The binder, an antibody Fv, covered a surface of strands and loops on a CheW-like domain-containing protein from Nitrospirota, where hydrophobic side chains lay between charged ones. All structures and effects reported here came from computer prediction, not from measurement.

Target: MDEDTRFLILSLDGDSYALPISRLQEITVPRDIHKDDGLSTLFEGAVEYRGRPIPVLNPKKVLNLAGKPGGVLLVVKGAKGPLGVLADEVREIIESNQKPAPVPAGVMDRGIRVFRGLIRHKGELILLLNEDGLVQ

Starting binder: VH: QVQLQESGPGLVKPSETLSLTCAVSGYSISKKSIWGWIRQPPGKGLEWIGSIIQGQYTYYNPSLKSRVTISVDTSKNQFSLKLSSVTAADTAVYYCAGLSMKKVEKVNWGQGTLVTVSS VL: QSVLTQPPSVSAAPGQKVTISCSGSSSLIEDDYVSWYQQLPGTAPKLLIYDDNNRPSGIPDRFSGSKSGTSATLGITGLQTGDEADYYCGTNDFLVNAVFGGGTKLEIK

Modelled complex:
Amino acid sequence: MDEDTRFLILSLDGDSYALPISRLQEITVPRDIHKDDGLSTLFEGAVEYRGRPIPVLNPKKVLNLAGKPGGVLLVVKGAKGPLGVLADEVREIIESNQKPAPVPAGVMDRGIRVFRGLIRHKGELILLLNEDGLVQ
Amino acid sequence: QVQLQESGPGLVKPSETLSLTCAVSGYSISKKSIWGWIRQPPGKGLEWIGSIIQGQYTYYNPSLKSRVTISVDTSKNQFSLKLSSVTAADTAVYYCAGLSMKKVEKVNWGQGTLVTVSS
Amino acid sequence: QSVLTQPPSVSAAPGQKVTISCSGSSSLIEDDYVSWYQQLPGTAPKLLIYDDNNRPSGIPDRFSGSKSGTSATLGITGLQTGDEADYYCGTNDFLVNAVFGGGTKLEIK
């Protein structure tokens, strides 16, 4: 009913990550990211999206990954409104007939806040990002 | 050719801390991979103890969680297990194991090391 | 706590076929991926089947996995004396939150 079965596979620093398609509003190119003093250092700034500024998160900073911010802007539905998420590439959309394997709550540090599960795809394990946890 | 080798004391006194190290060769433990510990009491089945994902994110078996710490030393390409307050029930063969997240079919196991908890 | 149930033992003659069952809750079997491991005497376990029915490189096709409802099955055909081992089913074969069955001893008679 509320379970996601389709996922967008994206890349960050050469590795695959996933987001639920149900939360994806747009895939575009980041233009004119401007600084916003109200945003944490995890954000590259804000961009105009349909006449309003939205925050642009750099997941590499959240995940302690190397490299420059990604050149693909994913607009996702966040708990506090639309959120821009930078990725290096969009690789594919997949459909899974099984639920993501859960990441247990309360075990440790940053991984619990930013991941919601693991997805198997073509012999690969892919971390499912928690779009609501990425900003908190 | 990823290879794993357990090391540590084979005998631990009750109430003390069991401490093991797994040396990994042929793959970086901080890359897109999962590394973990599994144990097998003599004549019994396998029990997952805990794991670390991408060298940073640890997950523990809830039944052992209060007593388990898994950590990494990326400079030595090693990861370790500490199990506190041991009893005879913790006597087991301890295996380290790991896999690349890009090729899940290739789970690599160490040879195992027997740890006996006795006075 | 979560439990995967396997028969304690099975036996068969060389050249024959055997199946080993693994049952559990829907969250362990239906909603997760099942793996199978072979443990030869005195050795570490070896992955035979992952993602319910896939074989790693180097595992012969006489080993097969299947899943139906809350039950998973390992099939072994053309039994050889070298197949005498303990066999474990498990979930989460990526070593995170893994649950193992109690194991099945296969005797070749």
């Amino acid at each position: 009913m509320d379970e996601d079965t389709r996922f967008l596979i994206l890349s960050l620093d050469g590795d695959s990550y996933a987001l639920p398609i149900s939360r994806l509003q747009e895939i575009t190119v980041p233009r004119d990211i401007h600084k916003d003093d109200g945003l944490s250092t995890l954000f590259e700034g804000a961009v105009e999206y349909r006449g309003r500024p939205i925050p642009v998160l750099n997941p590499k900073k959240v995940l302690n990954l190397a490299g420059k911010p990604g050149g693909v802007l994913l607009v996702v539905k966040g708990a506090k409104g639309p959120l821009g998420v930078l990725a290096d590439e969009v690789r594919e959309i997949i459909e899974s007939n099984q639920k993501p394997a859960p990441v247990p709550a309360g075990v440790m540090d940053r991984g619990i806040r930013v991941f919601r599960g693991l997805i198997r795809h073509k012999g690969e394990l892919i971390l499912l990002l928690n779009e609501d946890g990425l900003v908190q | 050719q990823v290879q794993l080798q357990e090391s540590g004391p084979g005998l631990v006194k009750p109430s003390e801390t069991l401490s093991l190290t797994c040396a990994v060769s042929g793959y970086s433990i901080s890359k897109k991979s999962i590394w973990g510990w599994i144990r097998q009491p003599p004549g019994k089945g396998l029990e997952w103890i805990g794991s670390i994902i991408q060298g940073q994110y640890t997950y523990y078996n809830p039944s052992l969680k209060s007593r388990v710490t898994i950590s990494v030393d990326t400079s030595k390409n090693q990861f370790s297990l500490k199990l506190s307050s041991v009893t005879a029930a913790d006597t087991a063969v301890y295996y380290c194991a790991g896999l690349s997240m890009k090729k899940v079919e290739k789970v690599n196991w160490g040879q195992g090391t027997l740890v006996t908890v006795s006075s | 706590q979560s439990v995967l149930t396997q028969p304690p033992s099975v036996s068969a003659a060389p050249g024959q076929k055997v199946t080993i069952s693994c049952s559990g809750s829907s969250s362990l079997i239906e909603d997760d991926y099942v793996s199978w491991y072979q443990q030869l005497p005195g050795t570490a376990p070896k992955l035979l089947i992952y993602d319910d029915n896939n074989r790693p490189s180097g595992i012969p096709d006489r080993f097969s996995g299947s899943k139906s409802g809350t039950s998973a099955t390992l099939g072994i055909t053309g039994l050889q004396t070298g197949d005498e081992a303990d066999y474990y089913c498990g979930t989460n074969d990526f070593l995170v939150n893994a649950v193992f069955g109690g194991g099945t001893k296969l005797e070749i008679k």

H: and L: mark heavy- and light-chain residues, numbered sequentially along each chain rather than by an antibody scheme; target residues have no prefix. Each design was compared with the template, the best binder up to that point.

Initially, CDR-H3 hydrogen-bonded backbone to backbone with Leu125 and Gly123, CDR-H2 laid tyrosines against Phe115 and the loop around Pro104, and L:Asp51 and L:Asp93 formed salt bridges with Arg120.

For the first design, with methionine in place of H:Thr58 and serine in place of L:Phe94, predicted binding was about the same, and the template stayed. In CDR-H2, methionine only grazed Val107, as threonine had. In CDR-L3, serine met Leu125 where phenylalanine had lacked a steady contact, but this brought no evident gain.

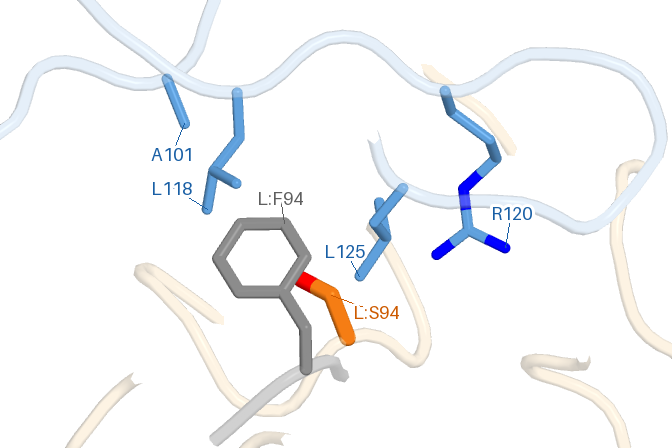
Serine in place of L:Phe94 near Leu118, Arg120 and Leu125, with the old side chain gray, the new one orange and target residues blue. Dashes in these pictures mark polar contacts in a single prediction; the description keeps to bonds found in a majority of the models.

In the design with lysine in place of H:Ile34, threonine in place of H:Tyr59 and arginine in place of H:Lys102, the modelled association was far weaker than the template's. No reliable pose emerged, leaving the cause uncertain. Threonine may have been too small to cover Val103, Pro104 and Val107 as tyrosine had, and lysine put a charge at a hydrophobic position near Leu125. Arginine retained the charge that had paired with Asp15.

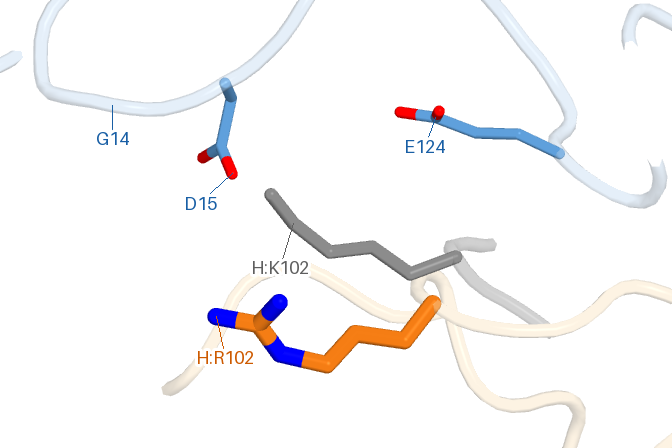
Arginine in place of H:Lys102, overlaid on the template's pose near Asp15 and Glu124.

When the binder carried tryptophan in place of H:Gln56, asparagine in place of H:Lys102, arginine in place of L:Asp93 and tryptophan in place of L:Phe94, its predicted affinity fell steeply. The model could not place it with confidence. Asparagine removed the charge facing Asp15, and arginine turned a partner of Arg120 into a like charge, though the added bulk of the tryptophans could also have mattered.

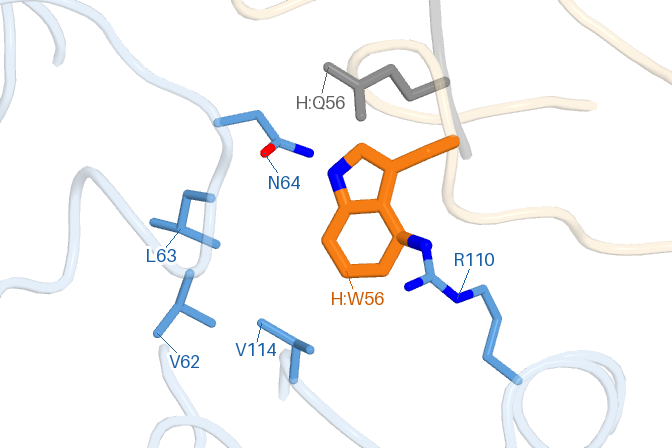
Tryptophan in place of H:Gln56, near Val62, Leu63 and Asn64.

With tyrosine in place of H:Met101, arginine in place of H:Lys102 and tryptophan in place of L:Asp31, the template was predicted to remain much the better binder. The variant's pose was unresolved. In CDR-H3, flexible methionine had fitted against Leu125 and Leu127, where a rigid ring might not; in CDR-L1, aspartate had rested against Lys99.

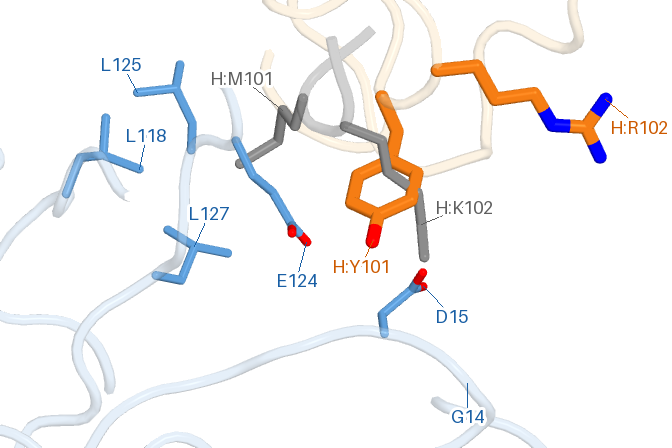
Tyrosine in place of H:Met101 and arginine in place of H:Lys102, overlaid on the template's pose near Asp15, Leu125 and Leu127.

With glycine in place of H:Met101 and methionine in place of L:Asp31, computed affinity dropped sharply, again without a dependable pose. Glycine left no side chain to cover the leucines. Both this design and the preceding one suggested a need for methionine's shape, but both also removed the acid beside Lys99.

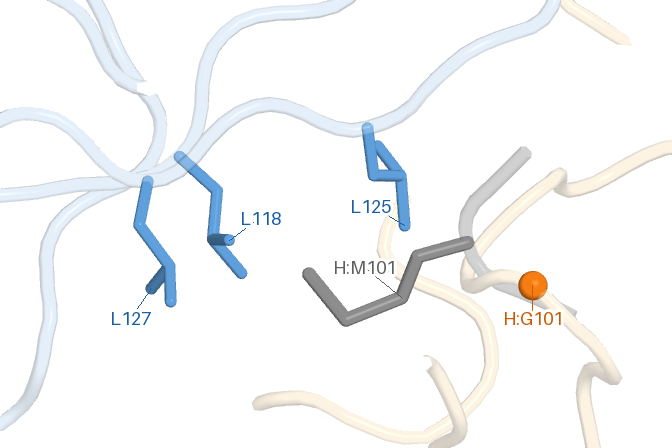
Glycine in place of H:Met101, overlaid on the template's pose near Leu118, Leu125 and Leu127.

For the design with tyrosine in place of H:Ile53 and isoleucine in place of L:Tyr33, predicted binding was far worse. No trustworthy complex was obtained. The CDR-L1 tyrosine had lain against Gln98 and Arg120, and an aromatic face suits arginine's flat, charged tip in a way isoleucine cannot. H:Ile53 had made no steady contact, but a larger residue might have crowded CDR-H2.

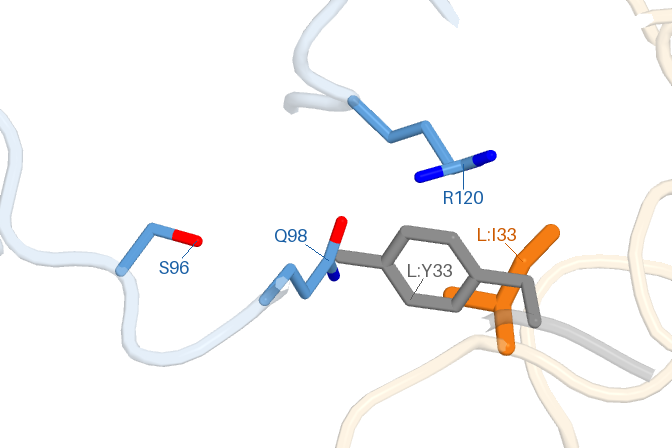
Isoleucine in place of L:Tyr33, near Gln98 and Arg120.

In the design with methionine in place of H:Thr58, valine in place of H:Tyr60 and glutamate in place of L:Phe94, the modelled association was about as strong as in the template, which was retained. Methionine packed against Val107, while valine lost tyrosine's faint touch there. Glutamate reached Leu118 and Leu125 and paired with Arg120, and H:Lys102 gained a salt bridge to Glu124. Perhaps Arg120, already served by aspartates, had little use for another acid.

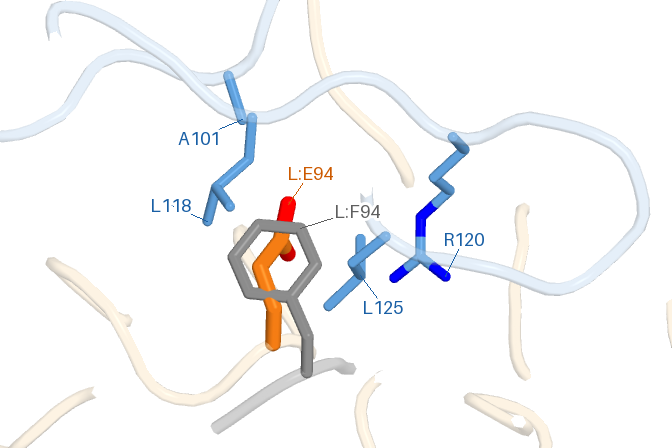
Glutamate in place of L:Phe94, near Leu118, Arg120 and Leu125.

Given arginine in place of H:Tyr57, alanine in place of H:Leu99, arginine in place of H:Lys102 and histidine in place of L:Asp32, the binder was expected to lose affinity. H:Arg57 still met Phe115 but lost Gly111, and its charge probably suited that hydrophobic neighborhood poorly. Alanine gave up a light touch on Leu125, and H:Val104 lost Glu124. H:Arg102 preserved the Asp15 salt bridge, and new hydrogen bonds from CDR-L1 to Gln98 and Lys99 did not compensate.

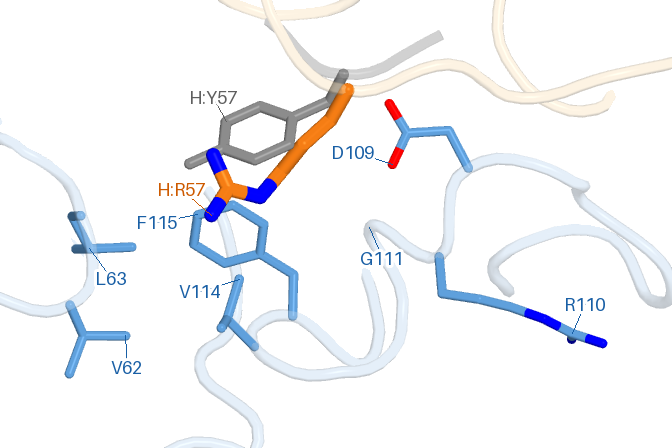
Arginine in place of H:Tyr57, near Leu63, Gly111 and Phe115.

With phenylalanine in place of H:Tyr57, isoleucine in place of H:Val104 and phenylalanine in place of L:Tyr33, the template was predicted to be outperformed, and this design replaced it. H:Phe57 kept Phe115 and exchanged Gly111 for Leu63, plausibly because a ring without a hydroxyl settled more readily among hydrophobic residues. Isoleucine preserved the Gly123 backbone bond and the packing along Glu124 and Leu125. L:Phe33 kept tyrosine's partners, and H:Lys32 gained Leu127. No mutation could be credited alone.

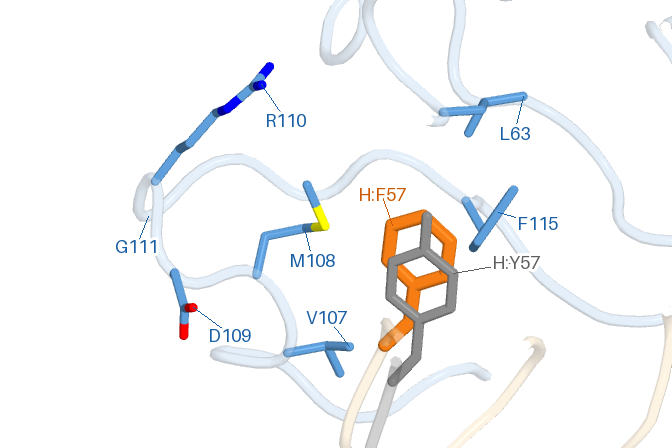
Phenylalanine in place of H:Tyr57, near Leu63, Gly111 and Phe115.

With arginine in place of H:Lys31, proline in place of H:Lys32, tyrosine in place of L:Phe33 and leucine in place of L:Val96, predicted affinity rose, making this the template. In CDR-H1, arginine formed a salt bridge with Asp15 where lysine had lacked steady contact, and H:Lys102 switched from Asp15 to Glu124, so each acid had its own partner. Proline stayed against Asp15 but gave up Ser16 and Leu127. The restored tyrosine hydrogen-bonded to the Lys99 backbone and packed against Ala101 and Arg120. Leucine pressed on Pro104, which valine had only brushed, and H:Met101 gained Leu118.

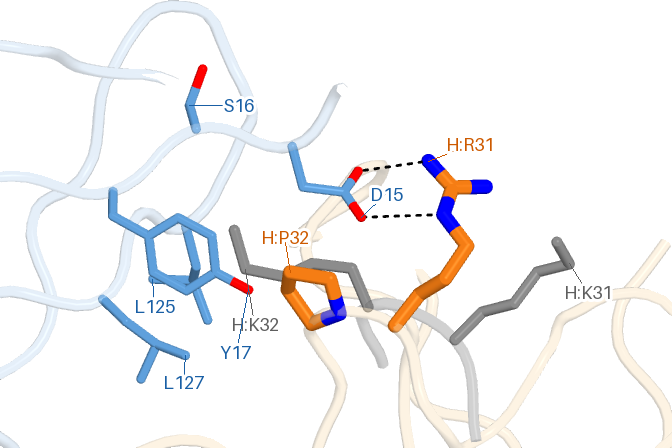
Arginine in place of H:Lys31 and proline in place of H:Lys32, near Asp15, Ser16 and Leu127.

For the design with aspartate in place of H:Glu105 and lysine in place of L:Asn54, predicted binding was better, and both mutations were carried forward. Neither acid contacted the target steadily. In CDR-L2, however, the longer lysine reached Gln98 with a hydrogen bond that asparagine had not made, making it the likelier contributor. L:Tyr33 also gained packing against Lys99, while H:Phe57 lost a contact with Met108.

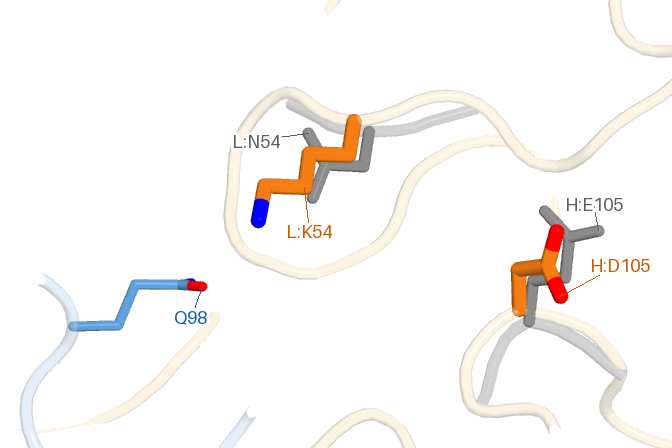
Lysine in place of L:Asn54 and aspartate in place of H:Glu105, shown with Gln98.

In the design with lysine in place of H:Gln56, phenylalanine in place of H:Leu99 and phenylalanine in place of L:Leu96, the modelled association was weaker than the template's. Glutamine, whose amide both donates and accepts hydrogen bonds, had by now engaged Asn64 and the Val62 backbone; lysine kept only Val62. The salt bridges from H:Lys102 to Glu124 and L:Asp31 to Lys99 disappeared, as did the packing of H:Tyr60 on Val107. These losses apparently outweighed the closer packing of H:Phe99 on Leu125 and L:Phe96 on Val103 and Pro104.

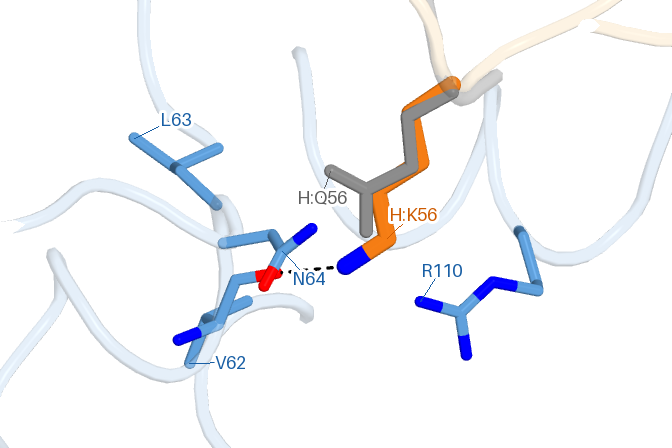
Lysine in place of H:Gln56, near Val62, Leu63 and Asn64.

When the binder carried phenylalanine in place of H:Gln56 and tyrosine in place of L:Phe94, its expected affinity fell a long way. Tyrosine reached Leu125, while phenylalanine traded glutamine's hydrogen bonds for packing against Leu63, Phe115 and Leu127. The pose shifted: H:Ile53 lost Leu127, H:Phe57 lost Leu63 and H:Gln54 lost its hydrogen bond to Tyr17. The new ring seemed to compete with its neighbors for the same patch, and fresh polar contacts around Asp13 to Asp15 did not make up for it.

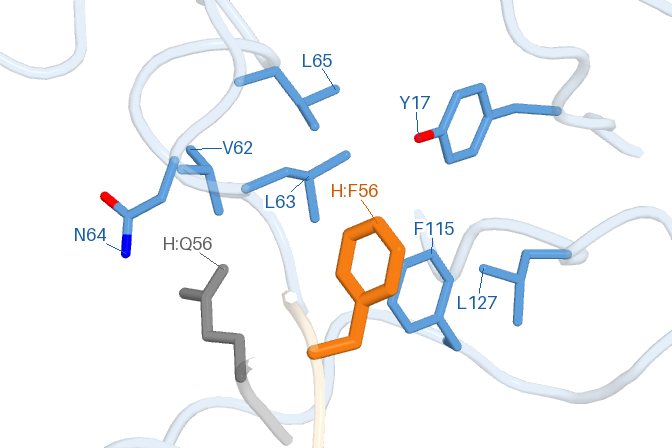
Phenylalanine in place of H:Gln56, near Val62, Leu63, Asn64 and Phe115.

With threonine in place of H:Ser30, glycine in place of H:Ser33 and isoleucine in place of H:Gly55, the template was predicted to be surpassed, and these mutations were kept. In CDR-H2, isoleucine packed against Asn64 where glycine had offered no side chain, and the H:Gln54 backbone gained a hydrogen bond to the same residue. In CDR-H1, threonine merely skimmed Leu65 and glycine made no steady contact, so the gain probably arose around Asn64.

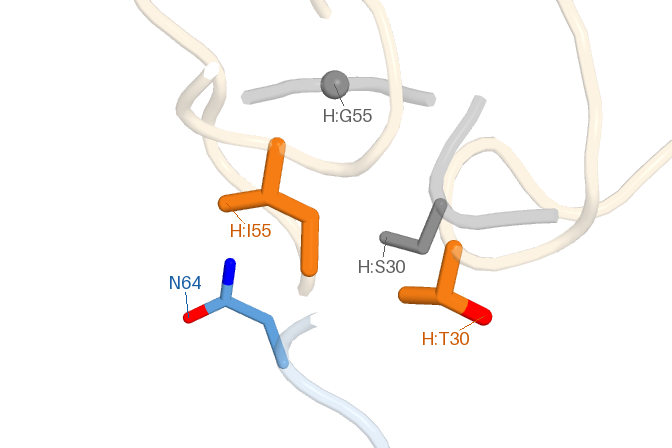
Isoleucine in place of H:Gly55 and threonine in place of H:Ser30, shown with Asn64.

That design was the best overall, with a confidently modelled interface and far better predicted binding than the starting antibody.

Final binder: VH: QVQLQESGPGLVKPSETLSLTCAVSGYSITRPGIWGWIRQPPGKGLEWIGSIIQIQFTYYNPSLKSRVTISVDTSKNQFSLKLSSVTAADTAVYYCAGLSMKKIDKVNWGQGTLVTVSS VL: QSVLTQPPSVSAAPGQKVTISCSGSSSLIEDDYVSWYQQLPGTAPKLLIYDDNKRPSGIPDRFSGSKSGTSATLGITGLQTGDEADYYCGTNDFLLNAVFGGGTKLEIK

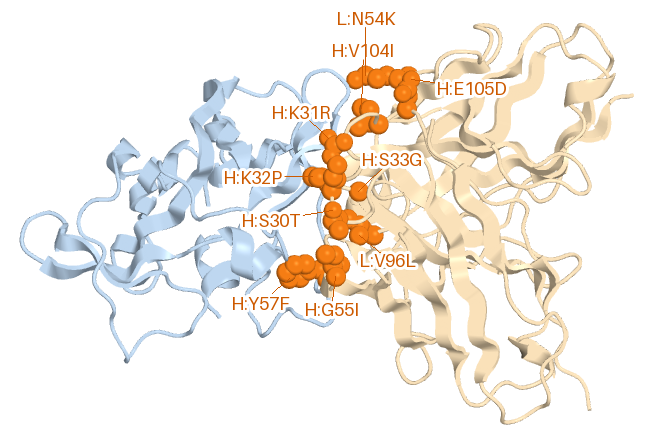
The whole final complex, with the target pale blue, the binder pale orange and side chains that differ from the start as orange spheres.

Because mutations always came in groups, preferences at single positions remained inferences. The predictions favored a hydrophobic core: phenylalanine at H:57 against Leu63 and Phe115, isoleucine at H:53 against Phe115 and Leu127, tyrosine at H:59 along the Pro104 loop, and methionine at H:101 and isoleucine at H:104 beside Leu125, with their backbone hydrogen bonds intact. Around it, they favored H:Arg31 facing Asp15, H:Lys102 facing Glu124, and L:Asp51, L:Asp93 and the ring of L:Tyr33 around Arg120. At the rim, they favored L:Lys54 reaching Gln98, leucine at L:96 by the Pro104 loop, and glutamines at H:54 and H:56 flanking isoleucine at H:55, engaging Val62 to Asn64.

The designs predicted to bind worse suggested avoiding an aromatic ring or lysine at H:56, a charge at H:57, replacement of H:Met101, loss of the ring at H:59 or L:33, and a positive charge at L:93. Extra contacts from L:94 never came with a predicted gain.